Substitutions in a minibinder against a PLAT domain-containing protein

The target, a PLAT domain-containing protein from a Cryomorphaceae bacterium: MSQKVIVHARDNSTGKPQITGASGGRYALGSVLVINCSDDDEWEISEGGLHEVNANGVPDELIPSSALPGEFQAGCMVGSLDGGQTFFSVGTCLRMRILGGTKVEGNQVDLTLYCWDSDYENNEGRITATVSSEVDCPSS

The starting binder, 94 residues long: GVKVKVEGDDIYVEIPIMVRKDNKKNVEVLALDVERSSNGPNYYIPIKAKLKISDIVVDIDVMVKVKGDVEVEKDVEELKNGVRIRIRIRRKPQ

Co-folded model of the target and the binder:
């Protein structure tokens, strides 16, 4: 199963006072998620100048990630499973298996996607993420 | 989710860095397995990271393929707002 998620560089920026993620869907425990963003799909990031970048964000040579919170590339795609309290890098490709958790309501986990940026107001554009999922069969 | 940096003869592979918005740590690396094997001129470096994100446990799988022999070093660094998994792949001198 797969679905497309439109993530906006400004509206879904982690730099906003109130962070709002783009919904990536709900997935059962045991799901394997593959999140893909095309290398050619770009948004416009204004951190340290104007940059058009794909989901991997601004190259480290232009804006060192070591100078940023969490050391994500500025303008990269990030995800969350807890409503934007904890972030992980998605980039142009991420494969992840959801194994379990004590706070998982109804055996479901909500995925949200964001643009990682601290200077969001002049960001523009969007990247479409494709979220594909499979549920592993339990052992008999 | 994998970030690749090239610095001279080194290739750095960074697997997702977790950042908590409210400055509290809720990410834990439960396991980090890095292997190195070869098939002809190619070396394969499967990386598996098991993470606890708040109360949710996930596996993240990455395969890195390089030409020629390499040295592999892994590191998990605790950051103010999360963790960083860094794999250094250094080409051996010719």
């Amino acid at each position: 199963m797969s679905q497309k998620v439109i993530v906006h560089a400004r509206d879904n920026s982690t730099g906003k006072p109130q962070i709002t993620g783009a919904s990536g869907g709900r997935y059962a425990l045991g799901s394997v998620l593959v999140i893909n963003c095309s290398d050619d799909d770009e948004w416009e990031i204004s951190e340290g100048g104007l940059h058009e970048v794909n989901a991997n964000g601004v190259p480290d040579e232009l804006i060192p990630s070591s100078a940023l919170p969490g050391e994500f590339q500025a303008g990269c795609m990030v995800g969350s499973l807890d409503g934007g309290q904890t972030f992980f890098s998605v980039g142009t490709c991420l494969r992840m298996r959801i194994l379990g958790g004590t706070k998982v309501e109804g055996n479901q986990v909500d995925l949200t996607l964001y643009c990682w940026d601290s200077d969001y107001e002049n960001n523009e554009g969007r990247i479409t993420a494709t979220v594909s999922s499979e549920v592993d069969c339990p052992s008999s | 989710g994998v970030k690749v940096k090239v610095e001279g003869d080194d290739i750095y592979v960074e697997i997702p860095i977790m950042v908590r918005k409210d400055n509290k740590k809720n990410v834990e690396v439960l396991a980090l397995d890095v292997e190195r094997s070869s098939n002809g001129p190619n070396y394969y470096i499967p990386i598996k990271a098991k993470l606890k994100i708040s109360d949710i446990v996930v596996d993240i799988d990455v395969m890195v393929k390089v030409k020629g022999d390499v040295e592999v070093e892994k590191d998990v660094e605790e950051l103010k707002n999360g963790v960083r998994i860094r794999i250094r792949i250094r080409r051996k001198p010719q």

The site centred on the target strand from C93 to G101, which paired through its backbone with the binder's sixth strand. Binder I56, V58 and I60 lay against target L81, L94, M96, I98 and V109, while binder K3 and R84 reached the target loop around E71. All structures and binding effects here were computed, and none was measured. Each candidate was built on the best design so far, called the template, and compared with it.

1. One would expect the K21→P, I56→K candidate to bind more weakly than the template. It could not be placed reliably on the target. Binder K21 had made no lasting contact, whereas I56 had rested against target L81 and V109. Putting a charge among those nonpolar groups was a plausible cost, though the proline could also have disturbed its loop.

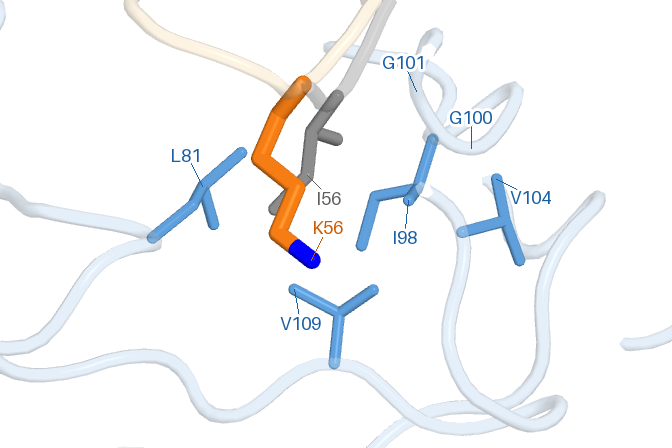
I56→K near target L81, I98 and V109, with the old side chain gray, the new one orange and target residues blue. Each close-up shows one of several predicted models, with close polar atoms joined by dashes; only those that persist from model to model count as bonds in the text.

2. The K5→Y, D55→N candidate was a drop, with poorer predicted binding. Its position on the target became uncertain. Tyrosine could not reproduce the salt bridge from binder K5 to target D60, and asparagine removed the charge from binder D55, which had leaned on target K103 and shared a backbone hydrogen bond with T102. Either loss may have mattered.

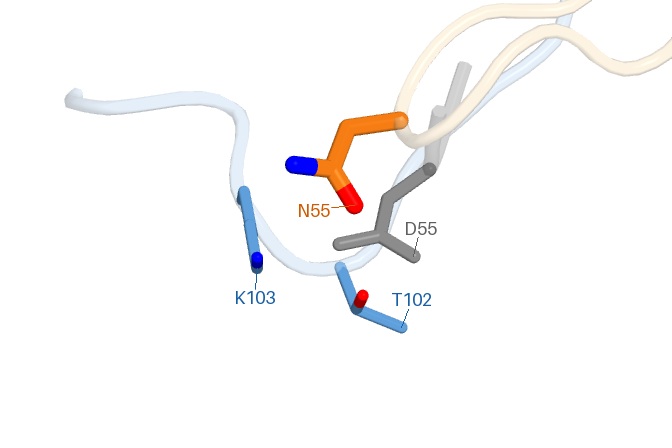
D55→N, overlaid on the template's pose, beside target T102 and K103.

3. Calculations indicated that I17→Y with S54→K disfavored complex formation. No dependable arrangement emerged. Binder I17 had only grazed target F72, F87 and F88, and S54 had hydrogen-bonded to target D82. Lysine might seem a good partner for that aspartate, but both replacements were bulkier and may not have fitted.

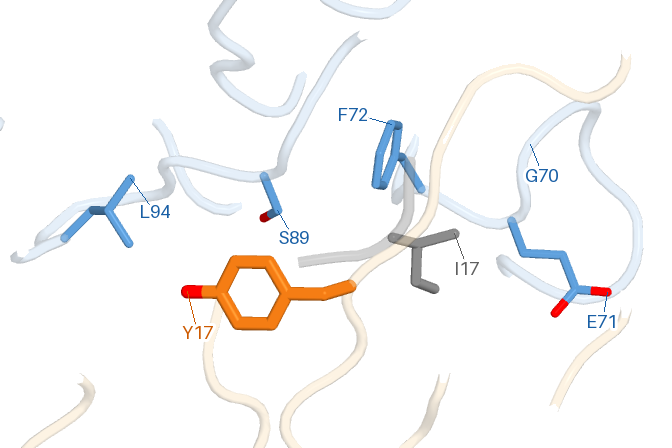
I17→Y near target F72, S89 and L94.

4. According to the prediction, P16→T made the binder worse at holding the target. Binder P16 had sat against target S89, and with threonine the binding mode was unresolved. Proline restricts the backbone and offers a compact nonpolar ring, so shape, packing or both may have suffered.

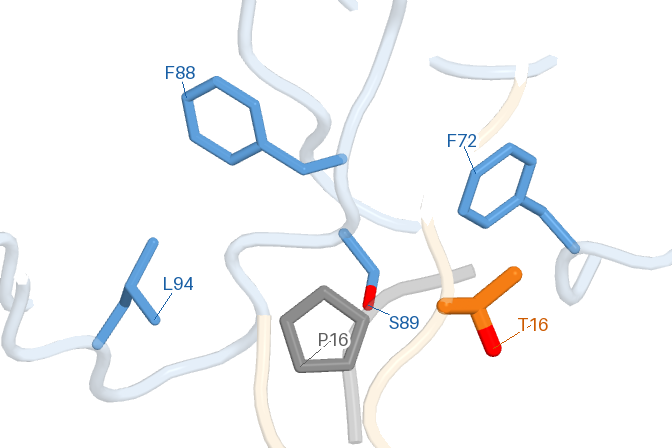
P16→T near target F72, F88 and S89.

5. The complex bearing N23→V and I60→L was likely tighter, and this candidate became the template. Binder N23 had lacked a stable partner, while valine packed against target Q85. Leucine at 60 kept the contact with target M96 but gave up L94. Elsewhere, binder M18 met target E71 and K25 formed a salt bridge with target D82, while binder K3, P16 and S54 lost their contacts with target Q73, S89 and D82, respectively. The binder seemed to have resettled, and neither substitution could be credited alone.

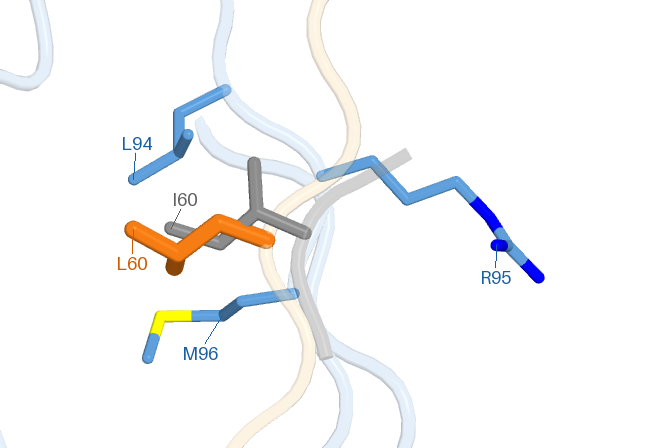
I60→L beside target L94, R95 and M96.

6. The K3→N, I53→Q candidate would be expected to bind far more weakly. It had no convincing placement. Binder K3 had hydrogen-bonded to target S65, and I53 had rested on target T86. Asparagine offered less reach and glutamine less nonpolar surface, either of which could have loosened the interface.

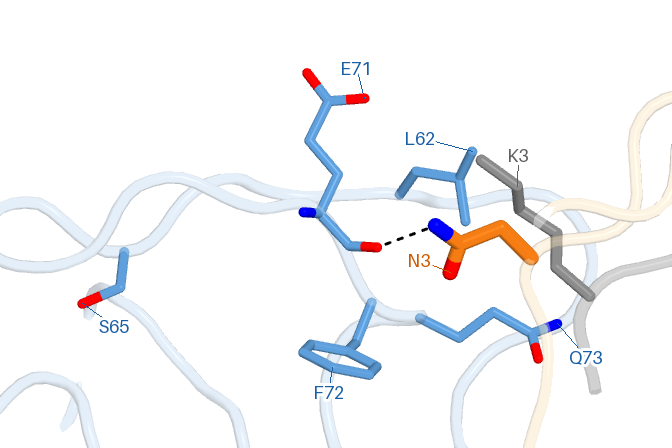
K3→N near target S65, E71 and Q73.

7. P16→T, tried on the new template, was a drop, with much worse computed binding. Binder P16 had by then been lying against target E71 and F72, and threonine again left the docking uncertain. The proline thus seemed valuable in both settings.

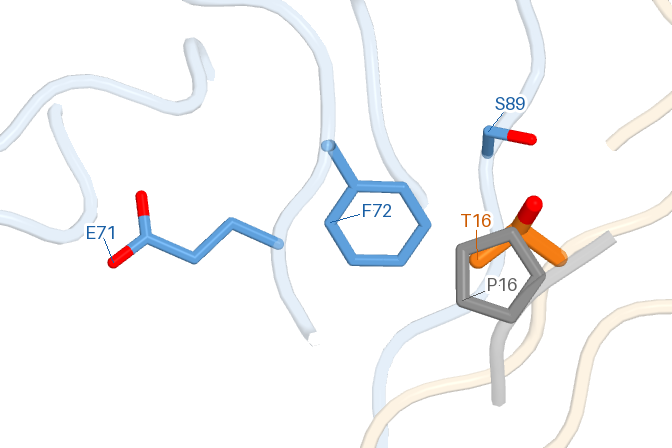
P16→T beside target E71, F72 and S89.

8. Calculations indicated that P16→T with V23→E strongly disfavored the complex. No trustworthy model retained the contacts of binder P16 with target E71 and F72, or of V23 with target Q85. Since P16→T alone had already been very damaging, this said little about glutamate at 23.

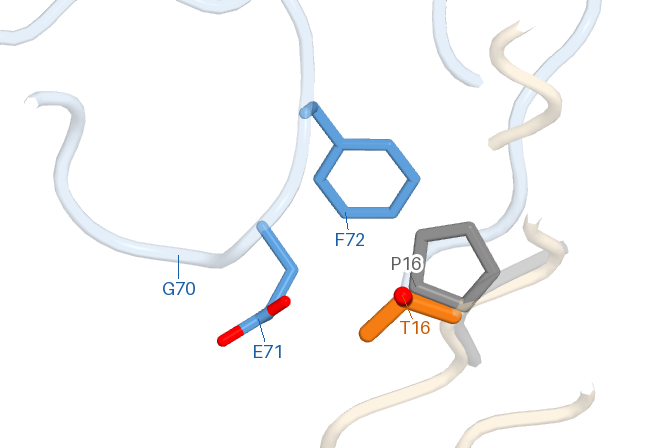
P16→T, overlaid on the template's pose, near target G70, E71 and F72.

9. K3→V was predicted to weaken the binder's hold. Lysine had hydrogen-bonded to target S65, whereas valine merely brushed target E71 and Q73. A short hydrocarbon side chain was probably a poor match for this polar patch.

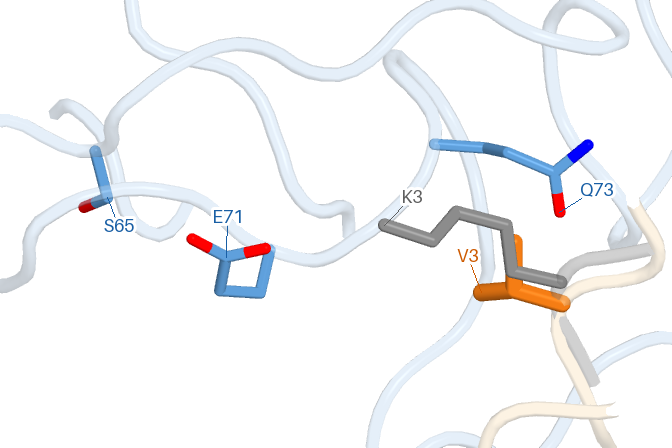
K3→V near target S65, E71 and Q73.

10. With D59→M, the complex was likely tighter, and the substitution was carried into the template. Both residues made a backbone hydrogen bond with target R97 and lay against target L99, so the local contacts did not explain the gain, although methionine is chemically the better neighbor for leucine. Farther away, binder K3 gained a hydrogen bond to the target E71 backbone and N26 bonded to target D82 and T86, while K25 lost its salt bridge.

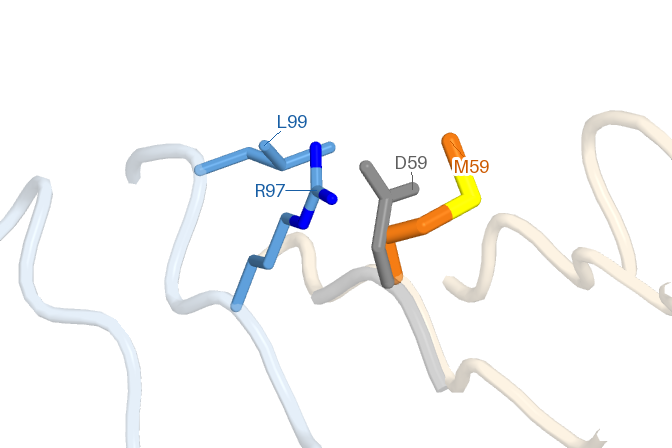
D59→M beside target R97 and L99.

11. One would expect far weaker binding from I56→M with L60→Q. The modelled placement was unreliable. Binder I56 had nestled against target L81 and V109, and L60 against target M96. Methionine stayed nonpolar but changed the shape, while glutamine brought an amide to a greasy surface. Their effects could not be separated.

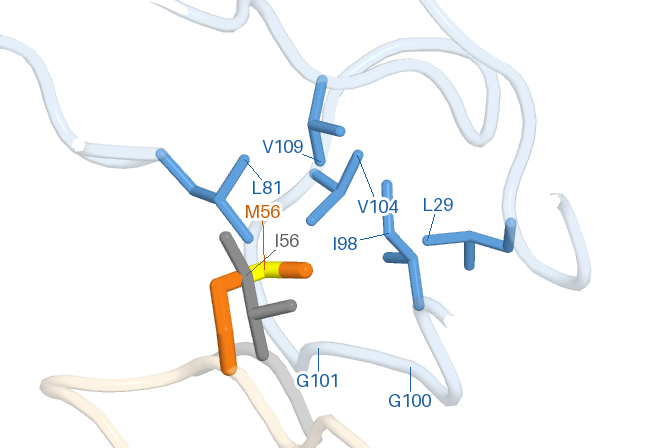
I56→M among target L81, I98, V104 and V109.

12. The I17→M, V19→I candidate was a drop, predicted to bind much worse. Both binder positions had only skimmed the target, and now M17 packed against target F88 and I19 against T86. However, binder P16 and M18 lost their contacts with target E71, M18 met G70 instead, and K3 lost its bond to the E71 backbone. The added bulk may have gained local contact by displacing the binder from that loop.

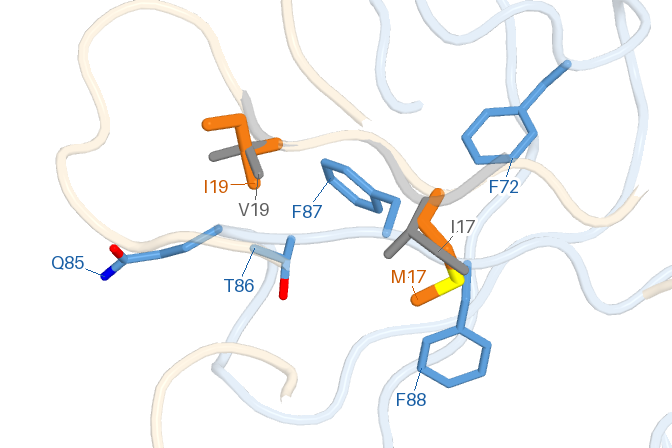
I17→M and V19→I near target Q85, T86, F87 and F88.

13. In the calculations, D55→N with L60→D heavily disfavored complex formation. The binder found no well-defined position. Its D55 had met target T102 through packing and a backbone hydrogen bond, which asparagine could in principle preserve. A carboxylate replacing L60 against target M96 looked the likelier problem, but D55→N was never tested alone.

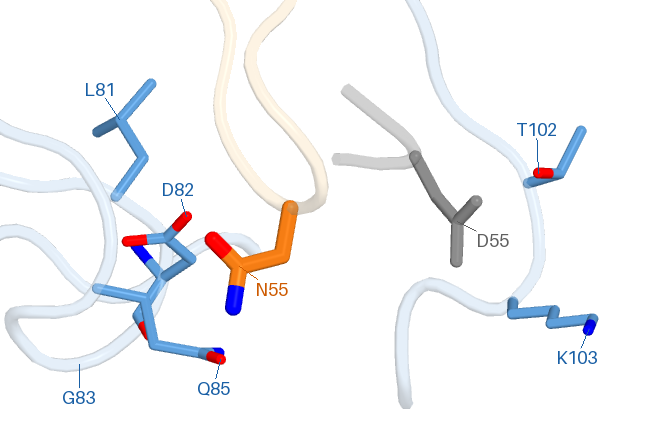
D55→N, overlaid on the template's pose, near target D82, T102 and K103.

14. According to the prediction, K3→V made the current template far worse at holding the target. Here lysine had formed a salt bridge with target D60, bonded to the E71 backbone and packed against F72. Valine only rested on target Q73. Binder N26 and S54 also lost their hydrogen bonds around target D82, and new links from binder K21 to target A67 and K25 to D82 did not compensate. The penalty was larger than in candidate 9, perhaps because the lysine had more to lose.

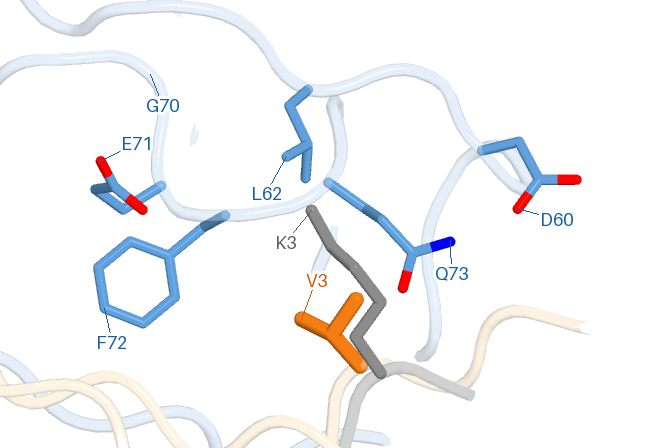
K3→V near target D60, E71, F72 and Q73.

15. The complex bearing D61→Q was likely much looser. Glutamine kept the backbone hydrogen bond to target R95 but lost the packing against it, and offered no negative charge to complement the arginine. The hydrogen bonds from binder N26 and S54 also disappeared, although D55 gained contact with target K103. The effect therefore seemed to spread beyond one residue pair.

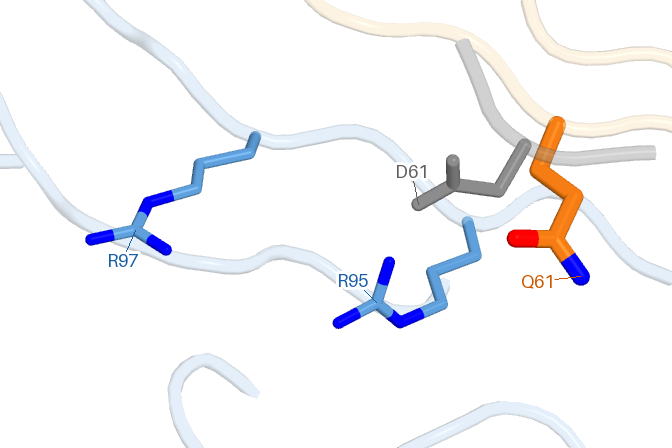
D61→Q beside target R95 and R97.

16. One would expect the V19→S candidate to bind more tightly, and it became the template. Valine had scarcely reached target Q85 and T86, whereas serine hydrogen-bonded to T86. Binder D55 also shifted its packing from target T102 to K103. A small hydroxyl probably suited this polar spot by adding a bond without adding bulk.

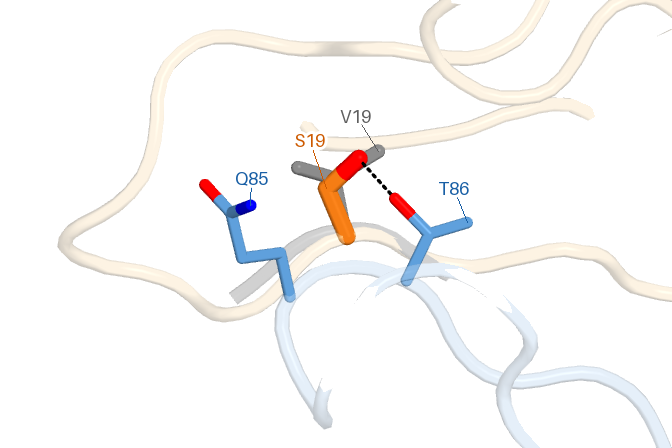
V19→S beside target Q85 and T86.

17. L60→A was a drop, with far poorer predicted binding. Leucine had covered target M96, while alanine made only glancing contact with target R95, and binder M18 slipped from target E71 to G70. This lone substitution suggested that position 60 needed hydrophobic bulk, consistent with the glutamine and aspartate candidates.

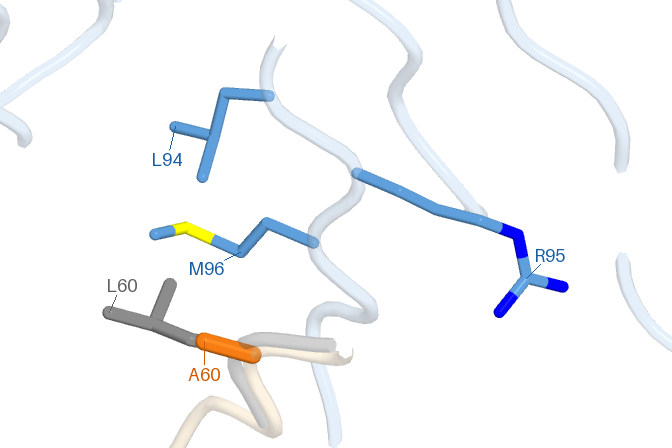
L60→A near target L94, R95 and M96.

The best design was candidate 16, carrying V19→S, N23→V, D59→M and I60→L. It had a confidently modelled interface and was predicted to bind far better than the start.

Its sequence: GVKVKVEGDDIYVEIPIMSRKDVKKNVEVLALDVERSSNGPNYYIPIKAKLKISDIVVMLDVMVKVKGDVEVEKDVEELKNGVRIRIRIRRKPQ

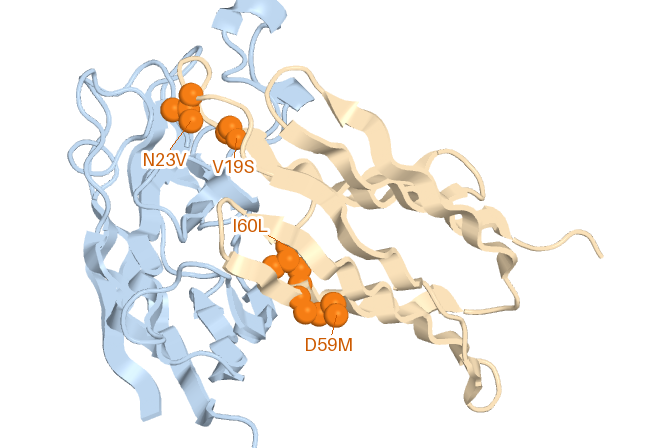
The final complex, with the target pale blue, the binder pale orange and the substituted side chains as orange spheres.

Overall, the predictions favored a binder whose residues 55 to 61 paired with the target backbone from R95 to T102. Along that stretch they favored methionine at 59 beside target L99, a large aliphatic residue at 60 against M96, and aspartate at 61 opposite R95. Isoleucine at 56, against target L81 and V109, was also worth keeping, though it was only ever changed alongside another residue.

Around target D60, E71 and F72, the predictions favored a long, positive lysine at binder position 3 and proline at 16. Near target Q85 and T86, they favored a small hydrogen-bonding serine at 19, with less direct support for valine at 23. The changes to avoid were shortening K3, replacing P16 with threonine, neutralizing D61 and shrinking residue 60. Paired substitutions also argued, less firmly, against polar side chains on the hydrophobic patch and extra bulk at 17 and 19.